# Side-chain substitutions in a minibinder against flavodoxin

The target, a flavodoxin from Eubacteriales: MEEKSKIAIIYKSKYGTTKKYAGWIAIKLDADLYEISDITSGDLPDYDTIIFGSSLYAEKIRGINFITRNYEKIKNKNIIVFVVGLSENKNSTIDKVIESNFSEDFSNHVKLFYFRGALDYKNLGLLDKIMIKGLKKVLENKRLEELDEYNKFLLKNFYTMIDFTDKNSVIDIVEYVNNLCAKNE

The 66-residue starting binder: SKATIISLINIQITAIREVRAAAQAAFDKAKADGDPEDLIDFYERAVDSAYFVEGLPRFPLEVAEQ

In silico complex, binder last:
């Protein structure tokens, strides 16, 4: 009886969108699903494929140190990362994220996917709101006409509920992982 | 104008990058000094929030540059 390739999905999610994508992928791959705080590096050897999912904050993948610090334990496994961001995925986006978060050696061993997420400005955490309020204060000395134009722009295009979440986006990562597992039979 | 909006966004990006650098330095120093865990956790949350807020203007900047 042939044993099935073991897949772990580990996610770090602040506002829930990354958790949604991780859940959809886990169902399609029949994978074990972990929030990052519920797993230790000692569990990683049990898996043939490791999928790490997190939010992309600026060019930083949240919690990526869990993966990069354990390189020696996992370098011979399939390593897939997905990141969730609000912006469109441009031609150079993946390359910039890889360059910013991985060593040159590790970057040859990781496959990265980009999914679009959501922002609900009204439900941001306290520290996030405090920092955003501080940024408004940085502009306090600008002309009232410029500030009014800017505030109208932000209200129209940003400070509403934004949701680009797309369940169908996970098809590509699921197909990629299934092809890896077929190749290793 | 488009130019005005982009200029104001970039001023805010510059400011939050300075806050993020300060938060990162505080976190790194707290870890190196063996500071209390609750203080280290606070600096870590500040670094996380600064990265989040630094990334926020990317979408409106994208819209403004169209």
């Amino acid at each position: 009886m042939e044993e099935k390739s073991k897949i772990a999905i580990i996610y770090k999610s602040k506002y829930g969108t990354t958790k949604k994508y991780a859940g959809w992928i886990a169902i399609k791959l029949d994978a074990d699903l972990y929030e990052i705080s519920d797993i230790t590096s000692g569990d990683l050897p049990d898996y043939d494929t490791i999928i790490f999912g997190s939010s992309l904050y600026a060019e930083k993948i949240r919690g990526i140190n869990f993966i990069t610090r354990n390189y020696e334990k996992i370098k011979n496994k399939n390593i897939i990362v997905f990141v969730v961001g609000l912006s469109e995925n441009k031609n150079s986006t993946i390359d910039k994220v890889i360059e910013s978060n991985f060593s040159e050696d590790f970057s040859n061993h990781v496959k990265l996917f980009y999914f679009r997420g959501a922002l609900d400005y009204k439900n941001l955490g306290l520290l996030d709101k405090i920092m955003i309020k501080g940024l408004k204060k940085v502009l306090e000395n600008k002309r009232l006409e410029e500030l009014d134009e800017y505030n109208k722009f932000l209200l129209k295009n940003f400070y509403t509920m934004i949701d680009f979440t797309d369940k169908n986006s996970v098809i590509d990562i699921v197909e990629y992982v299934n092809n890896l597992c077929a190749k290793n039979e | 104008s488009k130019a005005t909006i982009i200029s104001l966004i970039n001023i805010q990006i510059t400011a939050i990058r300075e806050v993020r650098a300060a938060a990162q330095a505080a976190f790194d120093k707290a870890k190196a000094d063996g500071d209390p865990e609750d203080l280290i956790d606070f600096y870590e949350r500040a670094v996380d929030s600064a990265y989040f807020v630094e990334g926020l203007p990317r979408f409106p900047l994208e819209v403004a540059e169209q």

The site was a largely hydrophobic surface with charged margins. Binder helix 1 lay along target Leu135, Leu139 and Tyr150, while helix 2 ran from the target's Tyr15 and Tyr57 loops past Met131 and Ile132 to Phe158. All structures and binding changes came from computational prediction and scoring, not measurement.

Each mutant was compared with the parent sequence, the best design up to that point. Substituted positions always belong to the binder.

## 1. Positions 51 and 56

With methionine in place of Tyr51 and glutamine in place of Leu56, predicted affinity decreased sharply, and no reliable complex emerged. Tyr51 had lain against target Tyr57 and Lys60, and Leu56 against target Ile132 and Phe158. A polar amide probably suited the latter, oily patch poorly.

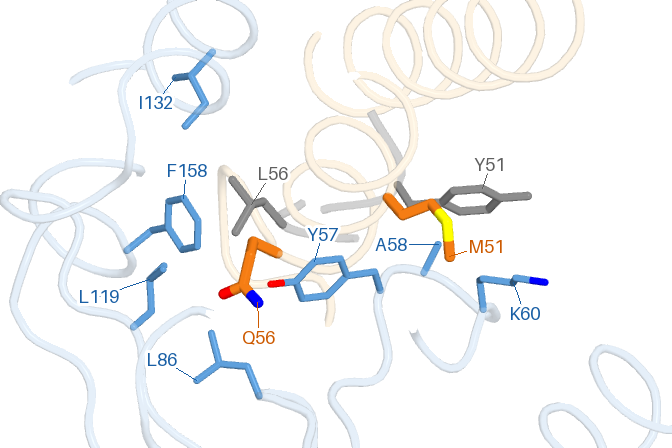
Gln56 and Met51, overlaid on the parent's pose near target Tyr57, Ile132 and Phe158, with old side chains gray, new ones orange and target residues blue. Each close-up shows one of several predicted models, with close polar atoms joined by dashes; a bond that most other predictions lack is treated as absent in the text.

## 2. Positions 1, 46 and 52

Asparagine in place of Ser1, with leucine in place of both Ala46 and Phe52, was strongly disfavored by the calculation, which could not place the binder confidently. Phe52 had nestled among target Tyr15, Tyr57, Leu119, Leu124 and Asp128, a pocket that leucine may have underfilled.

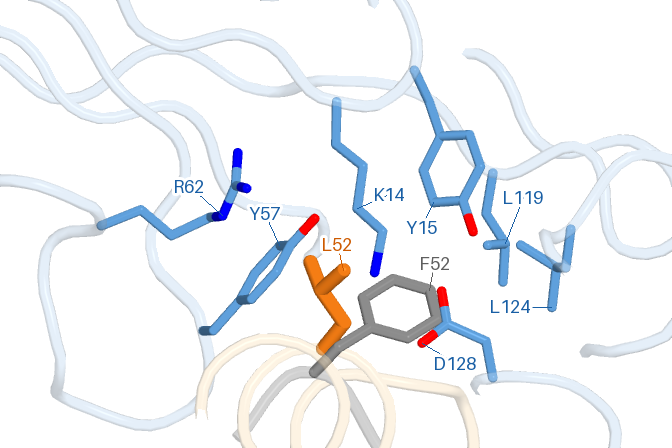
Leu52, overlaid on the parent's pose near target Tyr15, Tyr57 and Leu124.

## 3. Positions 5 and 60

Valine in place of Ile5 and glutamine in place of Pro60 gave a predicted gain. Valine kept target Glu149 and Phe153 but lost Tyr150, while position 60 moved from target Phe153 to Leu154 and Phe158. Removing a proline may also have eased helix 2. Both substitutions entered the parent sequence.

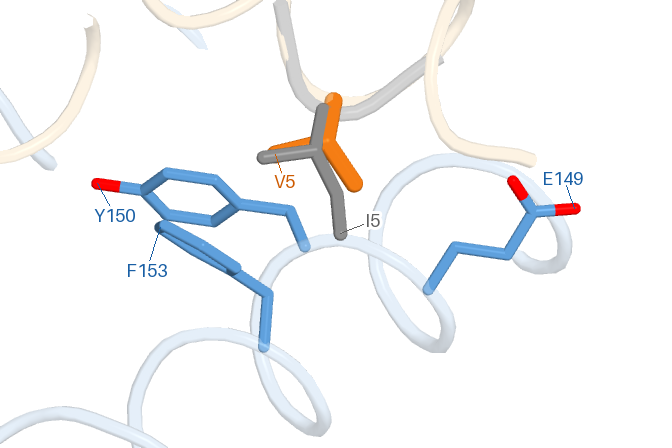
Valine in place of Ile5, with target Glu149, Tyr150 and Phe153.

## 4. Positions 58 and 60

Glutamine in place of Arg58 and tyrosine in place of Gln60 left computed binding about level. The arginine's salt bridge to target Glu59 disappeared, while the tyrosine added a hydrogen bond to target Tyr121. These effects may have cancelled, and the parent stayed.

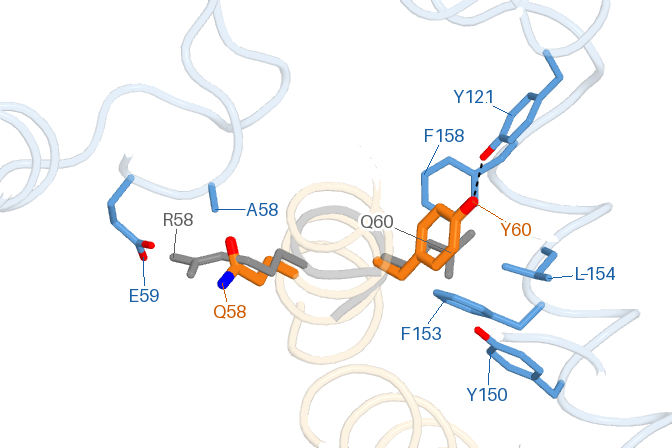
Gln58 and Tyr60, with target Glu59, Tyr121 and Phe158.

## 5. Positions 20, 41 and 60

A mutant with lysine in place of Arg20, glutamate in place of Asp41 and asparagine in place of Gln60 was far inferior by the score. Positions 20 and 41 scarcely met the target. Asparagine lost target Phe158 and only grazed Leu154, and binder Asp48 lost its salt bridge to target Lys14; either could have contributed.

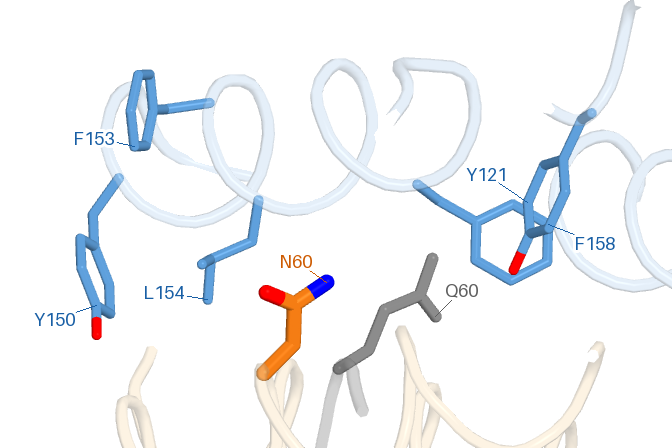
Asparagine in place of Gln60, with target Leu154 and Phe158.

## 6. Positions 52 and 53

Computed binding went down steeply with glutamine in place of Phe52 and glutamate in place of Val53, leaving no dependable pose. Valine had touched target Met131, Ile132, Leu135 and Asp128, so glutamate probably faced both nonpolar surroundings and a like charge. The aromatic ring at 52 was gone as well.

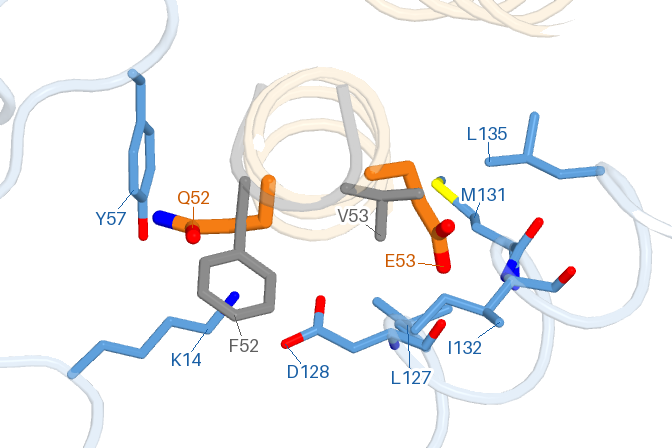
Gln52 and Glu53, overlaid on the parent's pose near target Tyr57, Asp128 and Ile132.

## 7. Positions 16 and 53

Lysine in place of Ile16 and threonine in place of Val53 brought a large predicted loss and an uncertain binding mode. Both original residues had faced target Met131 and Leu135, the isoleucine only lightly. Threonine resembles valine in shape, so added polarity was a plausible cause.

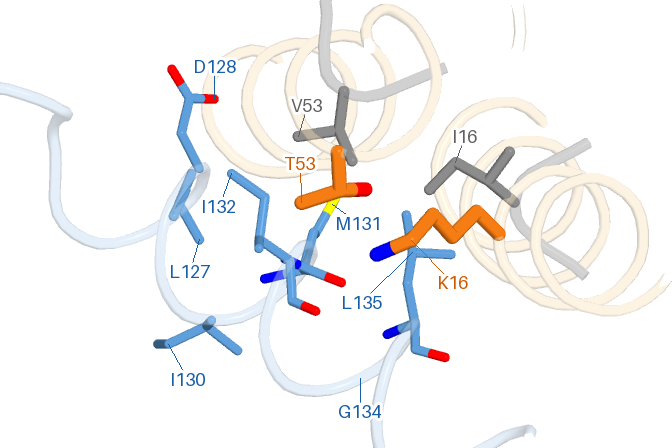
Lys16 and Thr53, overlaid on the parent's pose near target Met131, Ile132 and Leu135.

## 8. Positions 15, 55 and 57

Predicted affinity increased with leucine in place of Ala15, aspartate in place of Gly55 and leucine in place of Pro57. Leu15 reached target Leu135 as well as Val138. Where glycine had made no lasting contact, Asp55 met target Tyr57 and hydrogen-bonded to the backbone of Ala58. Leu57 only brushed the target, though replacing glycine and proline may have steadied the helix. All three were carried forward, their separate contributions unknown.

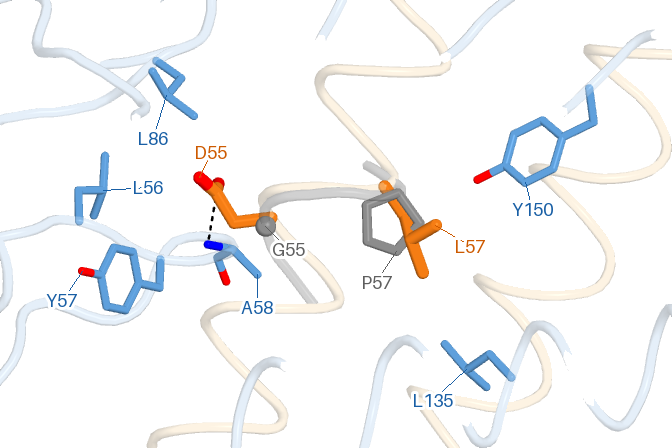
Asp55 and Leu57, with target Tyr57, Ala58 and Leu135.

## 9. Positions 5, 46 and 60

Threonine in place of Val5, leucine in place of Ala46 and alanine in place of Gln60 made little difference to the score. Position 5 retained only target Phe153, and position 60 only Phe158, giving up a hydrogen bond it had acquired to Tyr150. Leu46 perhaps compensated by covering target Leu127 and Met131. The parent was kept.

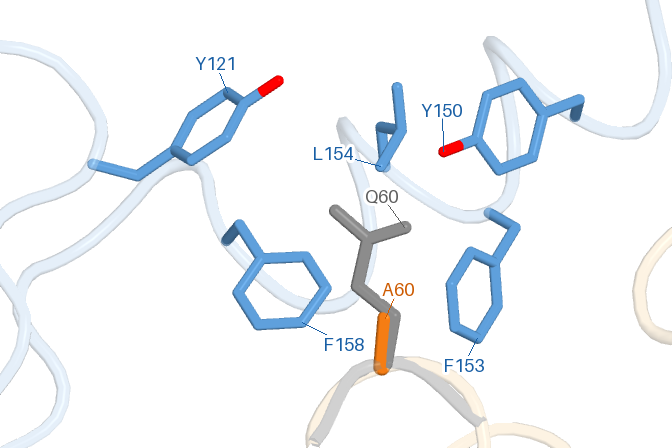
Alanine in place of Gln60, with target Tyr150, Phe153 and Phe158.

## 10. Positions 46 and 56

With lysine in place of Ala46 and phenylalanine in place of Leu56, predicted affinity was essentially unchanged, and neither was adopted. Lysine rested on target Met131. Phenylalanine kept leucine's current partners, target Leu119, Tyr121 and Ile132, and added Phe158, suggesting room for a larger hydrophobic group.

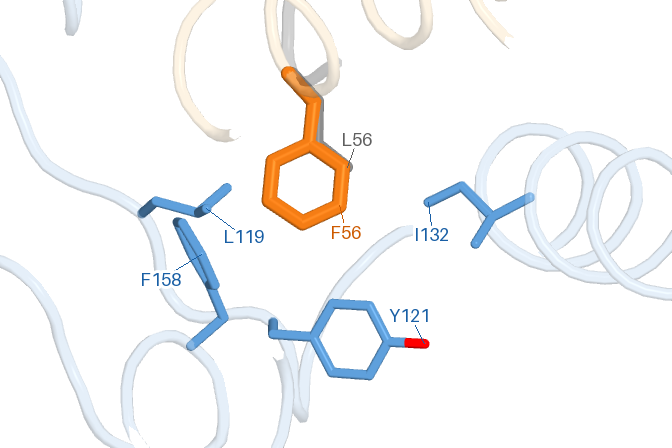
Phenylalanine in place of Leu56, with target Leu119, Tyr121, Ile132 and Phe158.

## 11. Positions 8, 50 and 52

Tyrosine in place of Leu8, leucine in place of Ala50 and tryptophan in place of Phe52 were together heavily disfavored by the calculation. Tyr8 and Trp52 touched more of the target, and Leu50 stayed on target Met131. However, hydrogen bonds from binder Gln12 to target Tyr150 and from binder Ser49 to the target Asp128 backbone vanished. The extra bulk may have disturbed the fit.

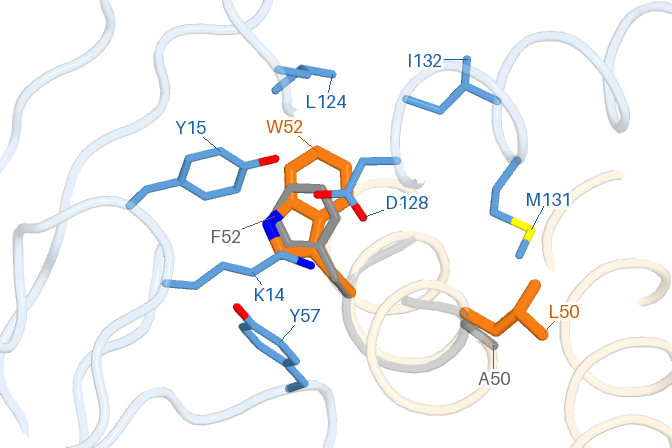
Trp52 and Leu50, with target Tyr57, Met131 and Ile132.

## 12. Positions 52, 54 and 62

Methionine in place of Phe52, aspartate in place of Glu54 and valine in place of Glu62 produced a predicted loss. Methionine retained only target Tyr57 and Leu124, again suggesting an underfilled pocket. Asp54 still met target Ala58, but Val62 lost glutamate's contacts with target Ser87 and Glu88.

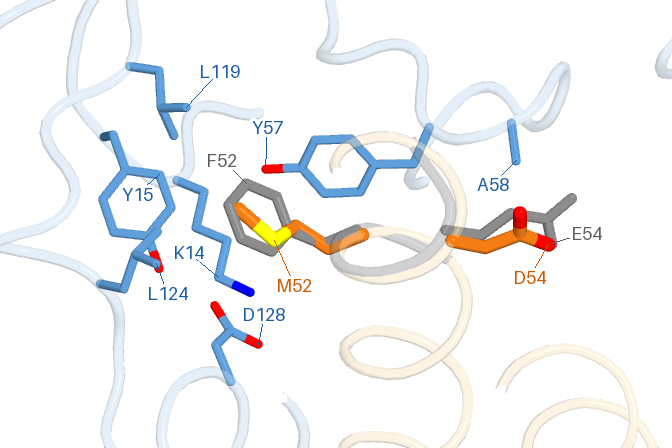
Met52 and Asp54, with target Tyr57, Ala58 and Leu124.

## 13. Positions 56 and 62

Glutamate in place of Leu56 and valine in place of Glu62 sent computed binding far down, with no trustworthy pose. Mutant 12 had remained docked with Val62, so the likelier cause was a charge amid target Leu119, Tyr121 and Ile132.

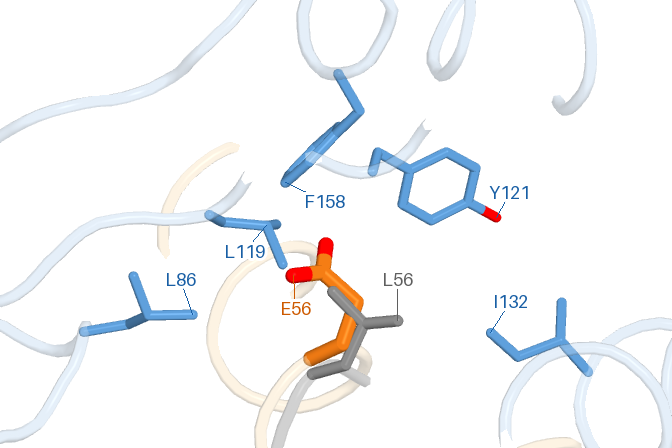
Glu56, overlaid on the parent's pose near target Leu119, Tyr121 and Ile132.

## 14. Positions 59 and 60

Tryptophan in place of Phe59 with valine in place of Gln60 was inferior by the score. The larger ring added target Ile162 to Leu86, Phe158 and Phe164. Valine lost the hydrogen bond to target Tyr150, but so had alanine in mutant 9 without a net cost. The contacts gave no clear explanation.

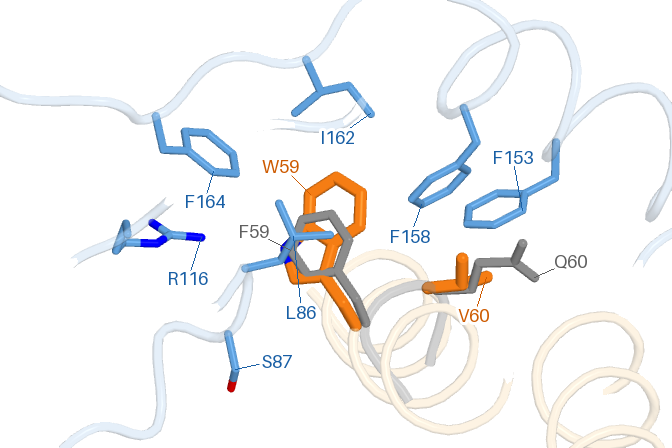
Trp59 and Val60, with target Leu86, Phe153, Phe158 and Ile162.

## 15. Positions 46 and 62

The calculation rated proline in place of Ala46 with arginine in place of Glu62 about equal to the parent, which was retained. Proline touched target Leu127. Arginine lost the hydrogen bond to the target Glu88 backbone and approached the like-charged Lys90, so that bond appeared dispensable.

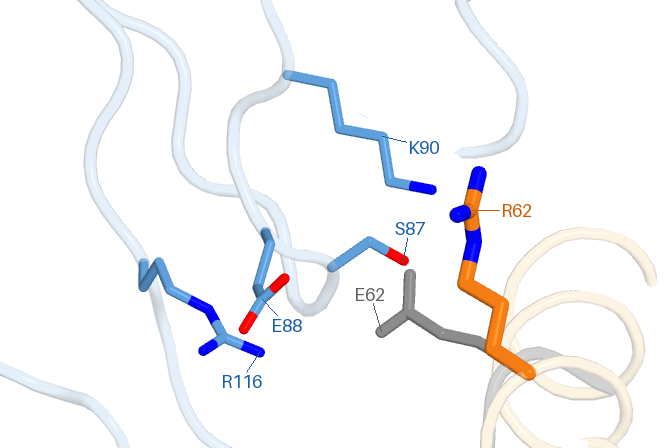
Arginine in place of Glu62, with target Ser87, Glu88 and Lys90.

## 16. Positions 5, 55 and 57

Predicted affinity decreased greatly with isoleucine in place of Val5 and glutamate in place of both Asp55 and Leu57, and the pose became unreliable. Ile5 had been accommodated in the starting design. More probably, the longer Glu55 fitted poorly at target Ala58, or Glu57 put charge too near target Leu135.

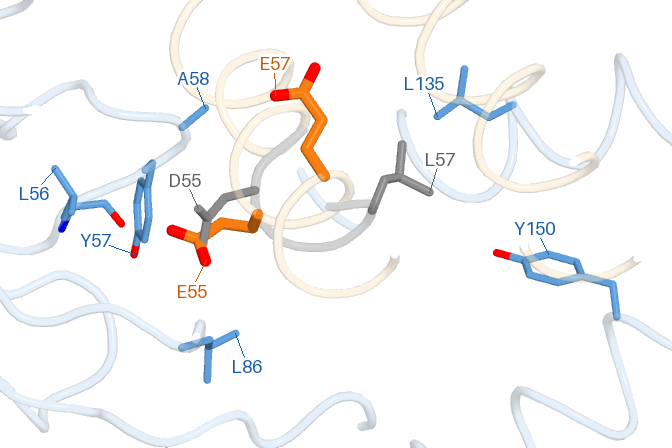
Glu55 and Glu57, overlaid on the parent's pose near target Ala58, Leu135 and Tyr150.

## 17. Positions 11 and 20

With tryptophan in place of Ile11 and tyrosine in place of Arg20, computed binding went down. Tryptophan kept target Leu139 and added Lys142, while tyrosine found no stable partner. Binder Leu8 lost target Leu139, and binder Arg58 lost its salt bridge to target Glu59, hinting at a shifted fit.

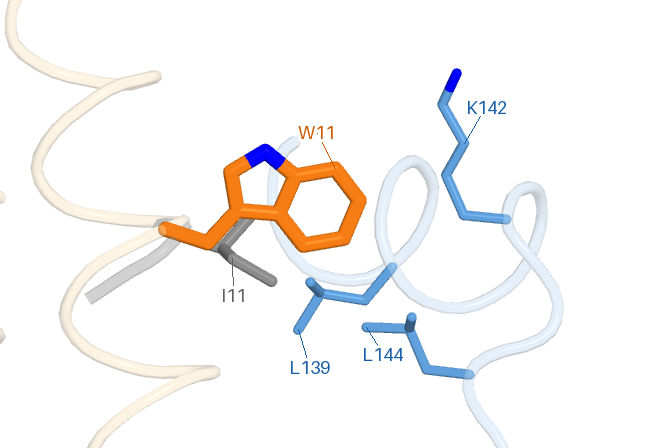
Tryptophan in place of Ile11, with target Leu139 and Lys142.

## 18. Positions 49, 53 and 54

Leucine in place of Ser49, alanine in place of Val53 and arginine in place of Glu54 caused a large predicted loss. Leucine could not reproduce serine's hydrogen bonds to target Asp128, alanine fell short of target Ile132, and arginine only skimmed target Ala58. This stretch of helix 2 apparently loosened its hold.

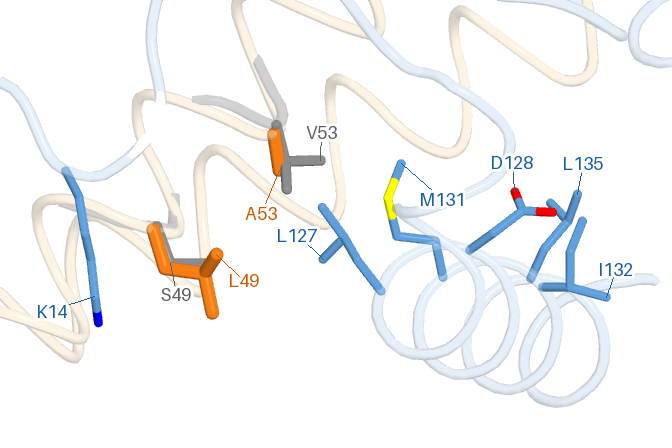
Leu49 and Ala53, with target Leu127, Asp128 and Ile132.

## What the predictions favored

The best design was mutant 8, carrying Val5, Leu15, Asp55, Leu57 and Gln60. It was far superior to the start by the score, and its interface was predicted with confidence.

Its sequence: SKATVISLINIQITLIREVRAAAQAAFDKAKADGDPEDLIDFYERAVDSAYFVEDLLRFQLEVAEQ

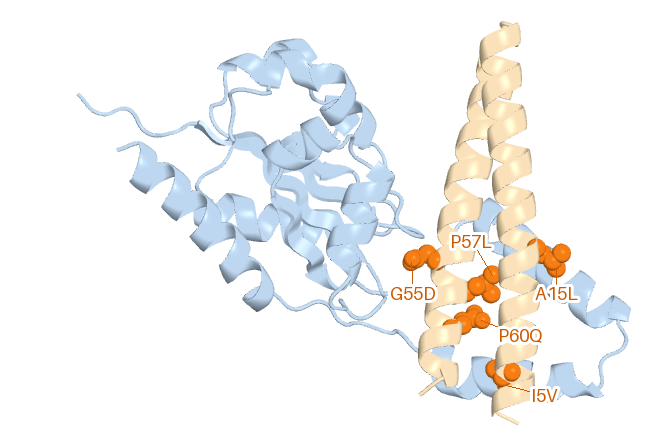
The final complex, with the target pale blue, the binder pale orange and side chains that differ from the start as orange spheres.

Because substitutions came in groups, preferences at single positions remained inferences. The predictions favored a hydrophobic core on binder helix 2: phenylalanine at 52, valine at 53, leucine or phenylalanine at 56, and phenylalanine at 59. Around it, they favored polar groups with specific partners: binder Asp48 with target Lys14 and Arg62, binder Ser49 with target Asp128, and binder Asp55 with the target Ala58 backbone.

On helix 1, they favored aliphatic side chains at 5, 8, 11, 15 and 16 along the target's surface from Leu135 to Phe153, with binder Gln12 hydrogen-bonded to target Tyr150. Position 46 tolerated varied chemistry, and 60 accepted glutamine, tyrosine or alanine. The changes to avoid, by these predictions, were polarity at 53 or 56, any tested replacement of Phe52, and larger rings at 8, 11 or 59, whose extra contacts came with lower computed binding.